Editing a minibinder against a STAS/SEC14 domain-containing protein

The target is a STAS/SEC14 domain-containing protein from Polyangia.

Target sequence: MYTINNAVGALVEIRIWTPVTVEEAGAWSRDHDRVVDGVADTYVCFVDLVGATVFPPGAVEAYTAVMRDEPRLRRTGILLGTSAVQSLQVDRMLRDASNPVRRAYRDPLELLAWLDPVLGPLERVRLRSVMRQHGHVTELAHG

Starting binder: NEAEERMWRWFREEAMRAAREARERGGRNSREELREIYDFFLELYEYLGEYFDLDRPEARRFYELLKRLIEEFARRLQ

Every structure and every shift in binding here comes from prediction, not measurement.

Step 1. Problem: Would the binder edits p.Ala3Phe and p.Met7Tyr tighten or loosen the grip on the target? Solution: Tighten it, by prediction. On the binder's first helix, Phe3 trades alanine's contact with target Pro57 for target Val60 and still meets target Glu61. Tyr7 keeps methionine's contacts with target Pro57 and Val60 and adds a hydrogen bond to target Gln89. Together the rings may outweigh the loss of binder Arg6's salt bridge to target Glu61 and binder Glu4's contact with target Pro57. This variant becomes the reference.

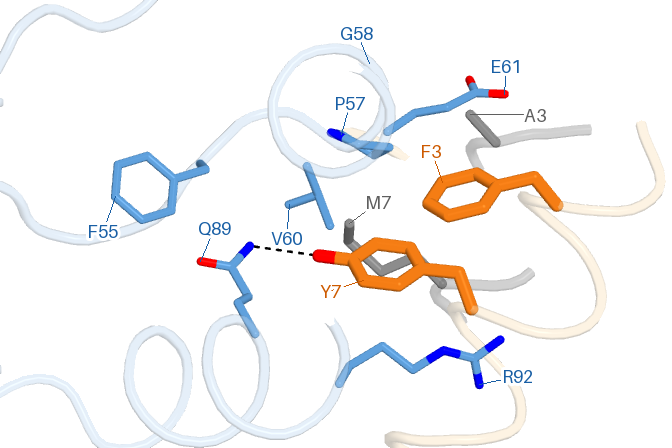
p.Ala3Phe and p.Met7Tyr near target Pro57, Val60, Glu61 and Gln89, with old side chains gray, new ones orange and target residues blue. Each close-up shows one of several predicted models, with close polar atoms joined by dashes; the text goes by what most predictions agree on, which may be fewer bonds.

Step 2. Problem: What consequence do p.Phe3Met and p.Phe11Tyr have for binding? Solution: Predicted binding becomes much weaker. In the reference, Phe3 lies against target Val60 and Glu61, and Phe11 against target Leu88 and Gln89. The variant cannot be placed reliably, so any cost of removing one ring or adding a hydroxyl to the other is conjecture. The reference stays.

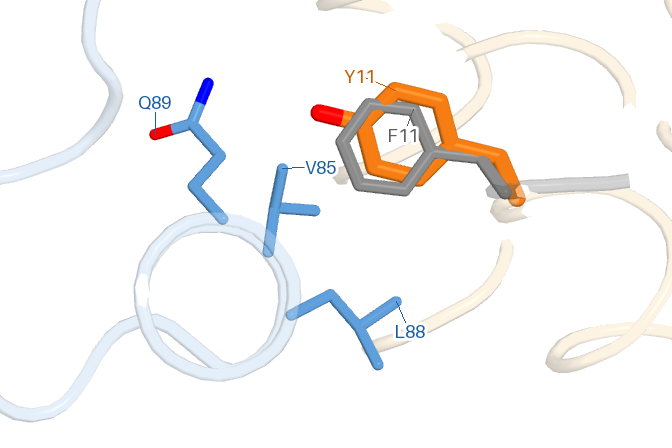
p.Phe11Tyr beside target Val85, Leu88 and Gln89.

Step 3. Problem: How does binding shift, if at all, with p.Trp10Asn and p.Glu43Gln? Solution: It is predicted to shift far downward. The reference's Trp10 rests against target Arg92 and Arg95, while its Glu43, on the second helix, hydrogen-bonds to target Ser83 and the backbone of target Ala84. No dependable complex emerges, but losing a broad ring and a charged hydrogen-bond acceptor could hurt both sites. Neither edit is kept.

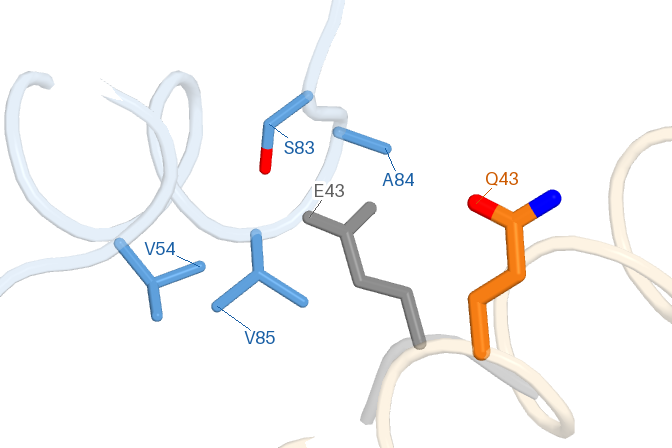
p.Glu43Gln laid onto the reference pose, near target Ser83, Ala84 and Val85.

Step 4. Problem: What is the predicted binding consequence of p.Arg6Met and p.Glu43Leu? Solution: Decline, and a large one. Methionine removes a positive charge close to target Arg92, but leucine cannot make glutamate's hydrogen bonds to target Ser83 and Ala84. That loss may dominate, although the variant's placement is uncertain. The reference stands.

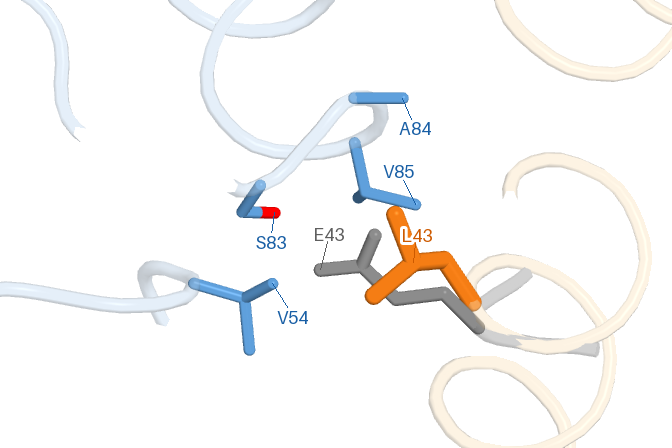
p.Glu43Leu laid onto the reference pose, near target Ser83, Ala84 and Val85.

Step 5. Problem: Would p.Phe3Met and p.Phe40Asn tighten or loosen the grip? Solution: Loosen it, as modelled. Binder Met3 still meets target Glu61 but loses target Val60. On the binder's second helix, Phe40 spans target Ala84, Val85 and Leu88, whereas Asn40 reaches only the alanine. Reduced hydrophobic cover probably outweighs a new contact between binder Trp10 and target Asp91. Both edits are dropped.

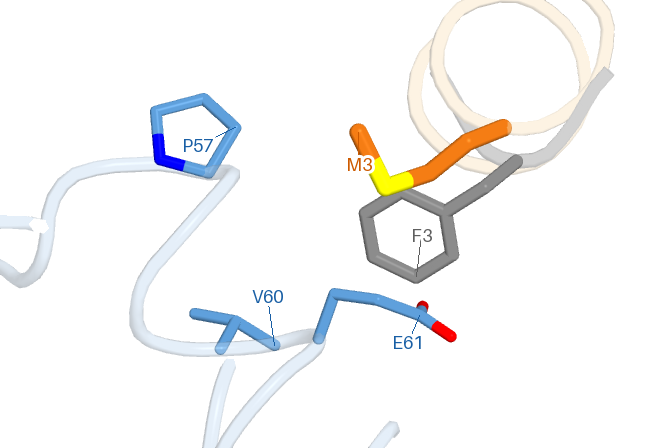
p.Phe3Met beside target Pro57, Val60 and Glu61.

Step 6. Problem: What do p.Glu14Asp and p.Phe52Val do to binding? Solution: Computed binding becomes far weaker, with no trustworthy pose. Binder Glu14, on the first helix, leans on target Leu88, which the shorter aspartate may struggle to reach. Binder Phe52 sits in a loop without a lasting target contact, so contacts do not explain its part. The reference remains.

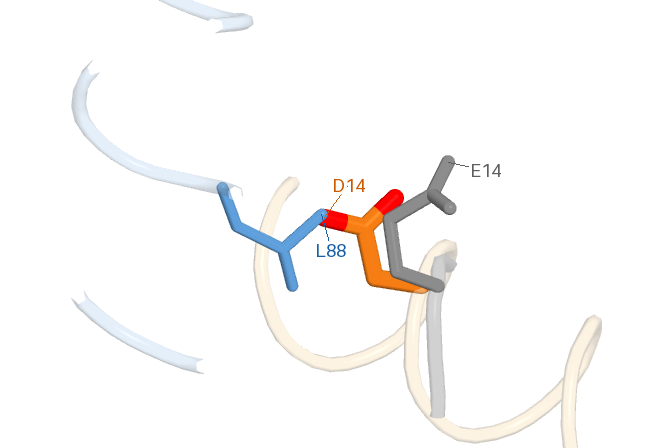
p.Glu14Asp laid onto the reference pose, beside target Leu88.

Step 7. Problem: How does binding shift, if at all, with p.Glu14Asn and p.Leu44Asn? Solution: Sharply downward, by prediction. In the reference, Glu14 meets target Leu88, and Leu44, on the second helix, meets target Val85. Short, polar asparagines are plausibly poor partners for these hydrocarbon side chains, though the new arrangement is unresolved. Neither edit goes forward.

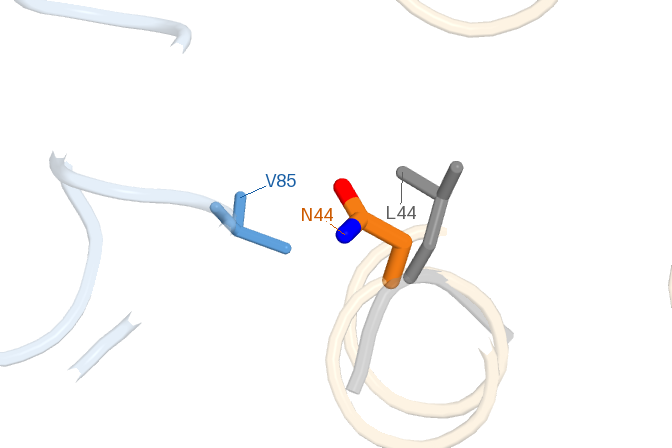
p.Leu44Asn laid onto the reference pose, beside target Val85.

Step 8. Problem: What is the expected binding consequence of p.Arg6Glu and p.Tyr51Phe? Solution: Improvement. Binder Arg6 faces a like charge in target Arg92, whereas Glu6 forms a salt bridge with it. On the binder's second helix, Phe51 sheds tyrosine's hydroxyl and stays against target Pro56 and Pro57. Turning repulsion into attraction is a plausible gain, but the edits are not tested separately. Both enter the reference.

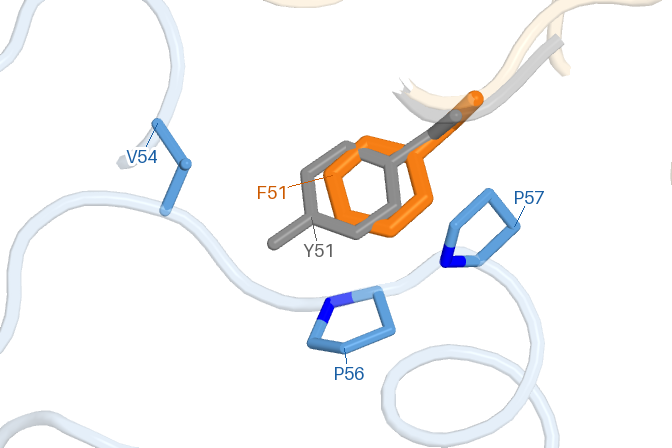
p.Tyr51Phe beside target Val54, Pro56 and Pro57.

Step 9. Problem: Would p.Glu6Trp and p.Phe51Trp tighten or loosen the grip? Solution: Loosen it greatly, by prediction. Binder Trp6 cannot keep the salt bridge to target Arg92, and Trp51 may be too bulky for phenylalanine's place against target Pro56 and Pro57. There is no reliable structure to confirm crowding. The reference is unchanged.

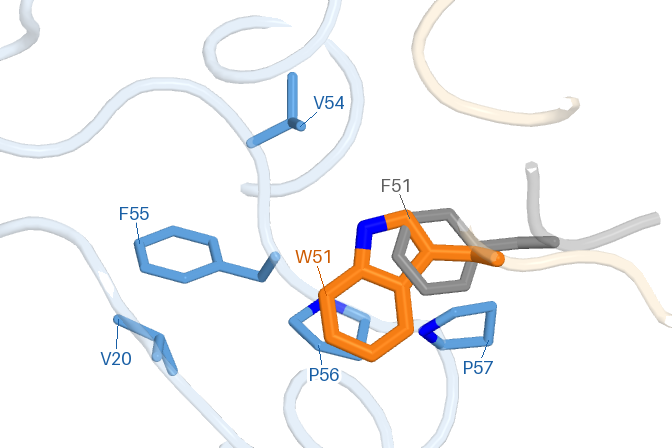
p.Phe51Trp laid onto the reference pose, near target Val54, Pro56 and Pro57.

Step 10. Problem: What consequence do p.Phe11Glu and p.Glu14Tyr have for binding? Solution: Modelled binding becomes much weaker, and the binder's position is unclear. The reference's Phe11 contacts target Val85, Leu88 and Gln89, a largely nonpolar patch where a charge could be costly. Tyrosine may also fit target Leu88 less well than binder Glu14 does. Both edits are discarded.

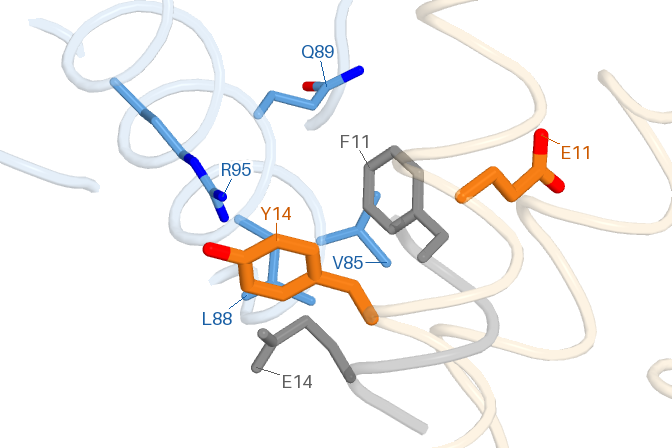
p.Phe11Glu and p.Glu14Tyr laid onto the reference pose, near target Val85, Leu88, Gln89 and Arg95.

Step 11. Problem: How does binding shift, if at all, with p.Glu6Tyr and p.Tyr7Gln? Solution: It is computed to fall steeply. Binder Tyr6 touches target Arg92 but forms no salt bridge. Binder Tyr7 contacts target Pro57, Val60 and Arg92 and hydrogen-bonds to target Gln89, whereas its replacement only grazes target Pro57, Val60 and Gln89. Lost charge pairing and lost ring packing probably both matter. The reference holds.

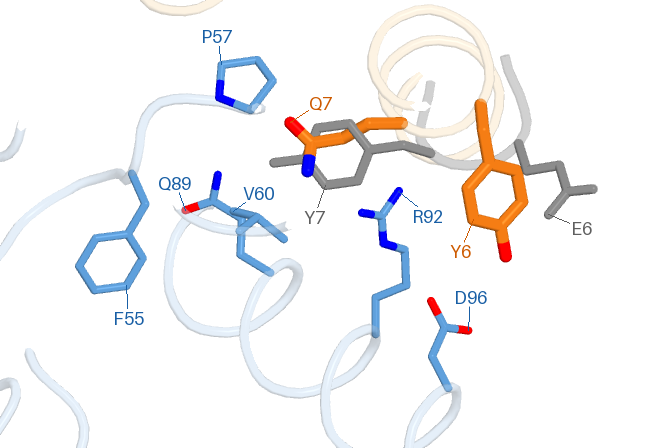
p.Glu6Tyr and p.Tyr7Gln near target Pro57, Val60, Gln89 and Arg92.

Step 12. Problem: What is the predicted binding consequence of p.Glu14Gln and p.Glu43Asp? Solution: Decline, by a wide margin. Binder Gln14 preserves the contact with target Leu88. Binder Asp43 keeps its charge but loses the hydrogen bonds to target Ser83 and Ala84 and scarcely reaches target Val85, suggesting that side-chain length matters here. Neither edit is adopted.

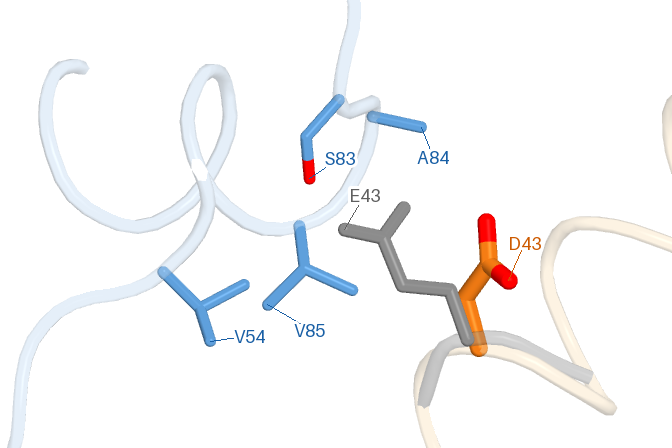
p.Glu43Asp beside target Ser83, Ala84 and Val85.

Step 13. Problem: Would p.Phe3Asp and p.Glu6Tyr tighten or loosen the grip? Solution: Loosen it considerably, as modelled, with no credible pose. Binder Asp3 puts a negative charge where a ring meets target Val60 and Glu61, possibly repelling the latter. Binder Tyr6 gives up the charge that pairs with target Arg92. The reference stays.

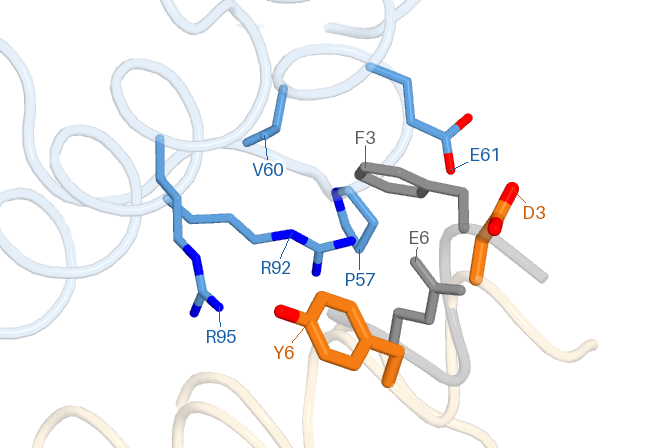
p.Phe3Asp and p.Glu6Tyr near target Val60, Glu61 and Arg92.

Step 14. Problem: What do p.Phe11Leu and p.Phe52Tyr do to binding? Solution: Predicted binding becomes stronger. Binder Leu11 only brushes target Leu88, where phenylalanine contacts target Val85, Leu88 and Gln89. Neither ring at binder position 52 steadily engages the target. Binder Glu4 regains target Pro57, while binder Tyr47 loses target Pro57 and Val85. These contacts do not explain the gain. Both edits join the reference.

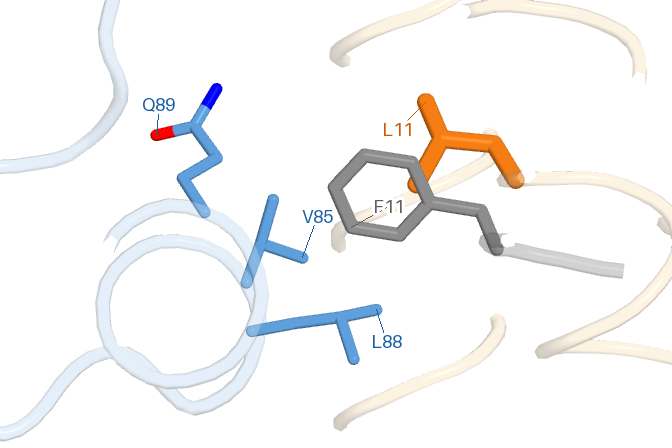
p.Phe11Leu beside target Val85, Leu88 and Gln89.

Step 15. Problem: How does binding shift, if at all, with p.Trp8Phe and p.Glu14Val? Solution: Far downward, by prediction. On the binder's first helix, the smaller Phe8 loses tryptophan's contact with target Pro57, while Val14 still meets target Leu88. The binder also moves, and its Glu43 loses the hydrogen bond to target Ser83 and the contact with target Val85, so the cost may spread beyond the edited sites. The reference stands.

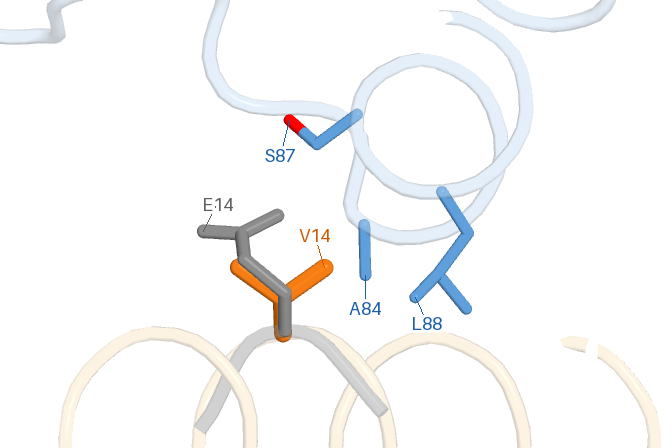
p.Glu14Val near target Ala84, Ser87 and Leu88, with the reference binder laid onto the new pose.

Step 16. Problem: What is the expected binding consequence of p.Arg56His and p.Ala59Val? Solution: Decline. These binder positions, in a loop and the third helix respectively, make no persistent target contact before or after. Target Pro57 exchanges binder Trp8 for binder Tyr47 and Tyr52, and binder Glu43 gains a hydrogen bond to the backbone of target Val85. The contacts give no clear cause. Both edits are dropped.

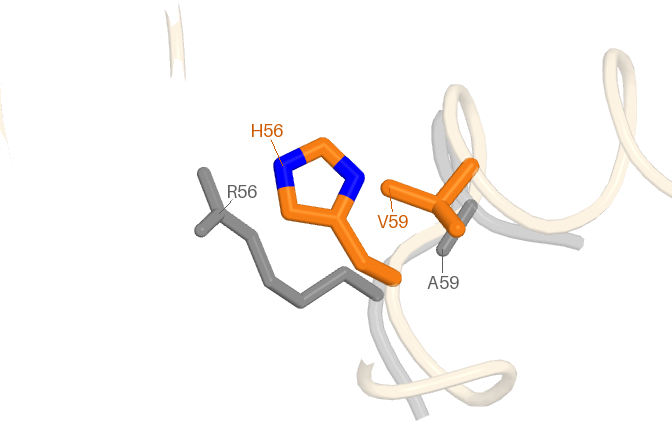
p.Arg56His and p.Ala59Val, with no target residue near enough to draw.

Step 17. Problem: Would p.Glu4Asp and p.Glu14Leu tighten or loosen the grip? Solution: Loosen it greatly, by prediction. On the binder's first helix, the shorter Asp4 retains little of glutamate's contact with target Pro57. Binder Leu14 still meets target Leu88, but binder Leu44 loses target Val85. Poorer packing at both patches may be responsible. The reference is retained.

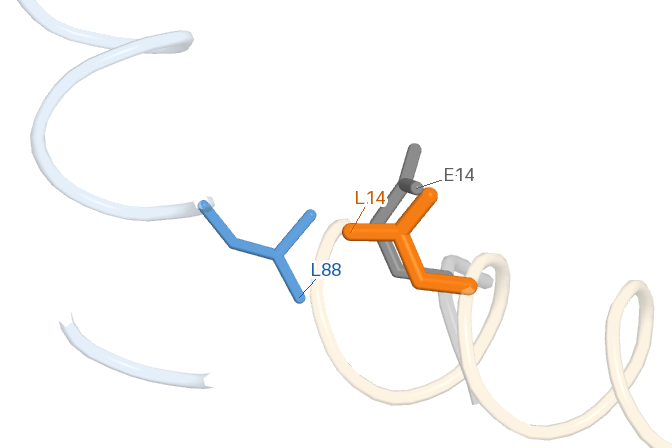
p.Glu14Leu beside target Leu88.

The best design is the reference from step 14, carrying p.Ala3Phe, p.Arg6Glu, p.Met7Tyr, p.Phe11Leu, p.Tyr51Phe and p.Phe52Tyr. It is predicted to bind far better than the starting binder, with a confidently modelled interface.

Final binder: NEFEEEYWRWLREEAMRAAREARERGGRNSREELREIYDFFLELYEYLGEFYDLDRPEARRFYELLKRLIEEFARRLQ

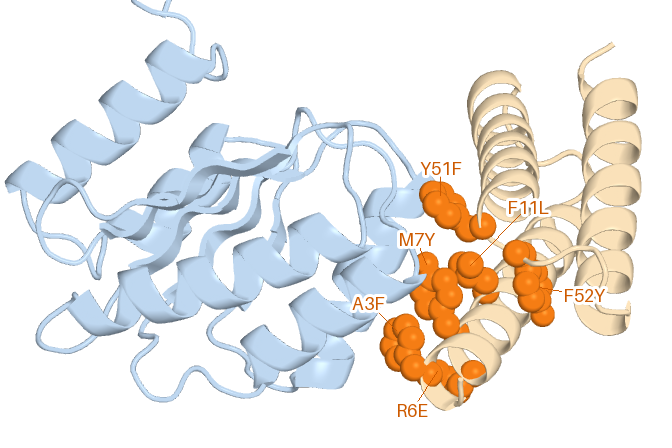
The whole final complex, with the target pale blue, the binder pale orange and side chains that differ from the start as orange spheres.

Because the edits come in pairs, what this target wants at any one position is an inference. Around target Pro56, Pro57 and Val60, the predictions favor aromatic binder residues: Phe3, Tyr7, Trp8 and Phe51, with Glu4 alongside. Over target Ala84, Val85 and Leu88, they favor hydrophobic cover from binder Trp10, Phe40 and Leu44. Binder Leu11 and Tyr52 are favored together, for reasons the contacts leave open.

The favored polar partners are binder Glu6 for target Arg92, binder Glu43 for target Ser83, and binder Tyr7 and Tyr47 for target Gln89. The unedited Tyr47 also hydrogen-bonds to the backbone of target Phe55. Binder Glu14 appears worth keeping beside target Leu88, since every variant replacing it fares far worse.

In the binder, the predictions argue against shortening or neutralizing Glu43, removing the negative charge at position 6, enlarging Phe51 to tryptophan, and exchanging the interface's rings or Leu44 for smaller polar or charged side chains.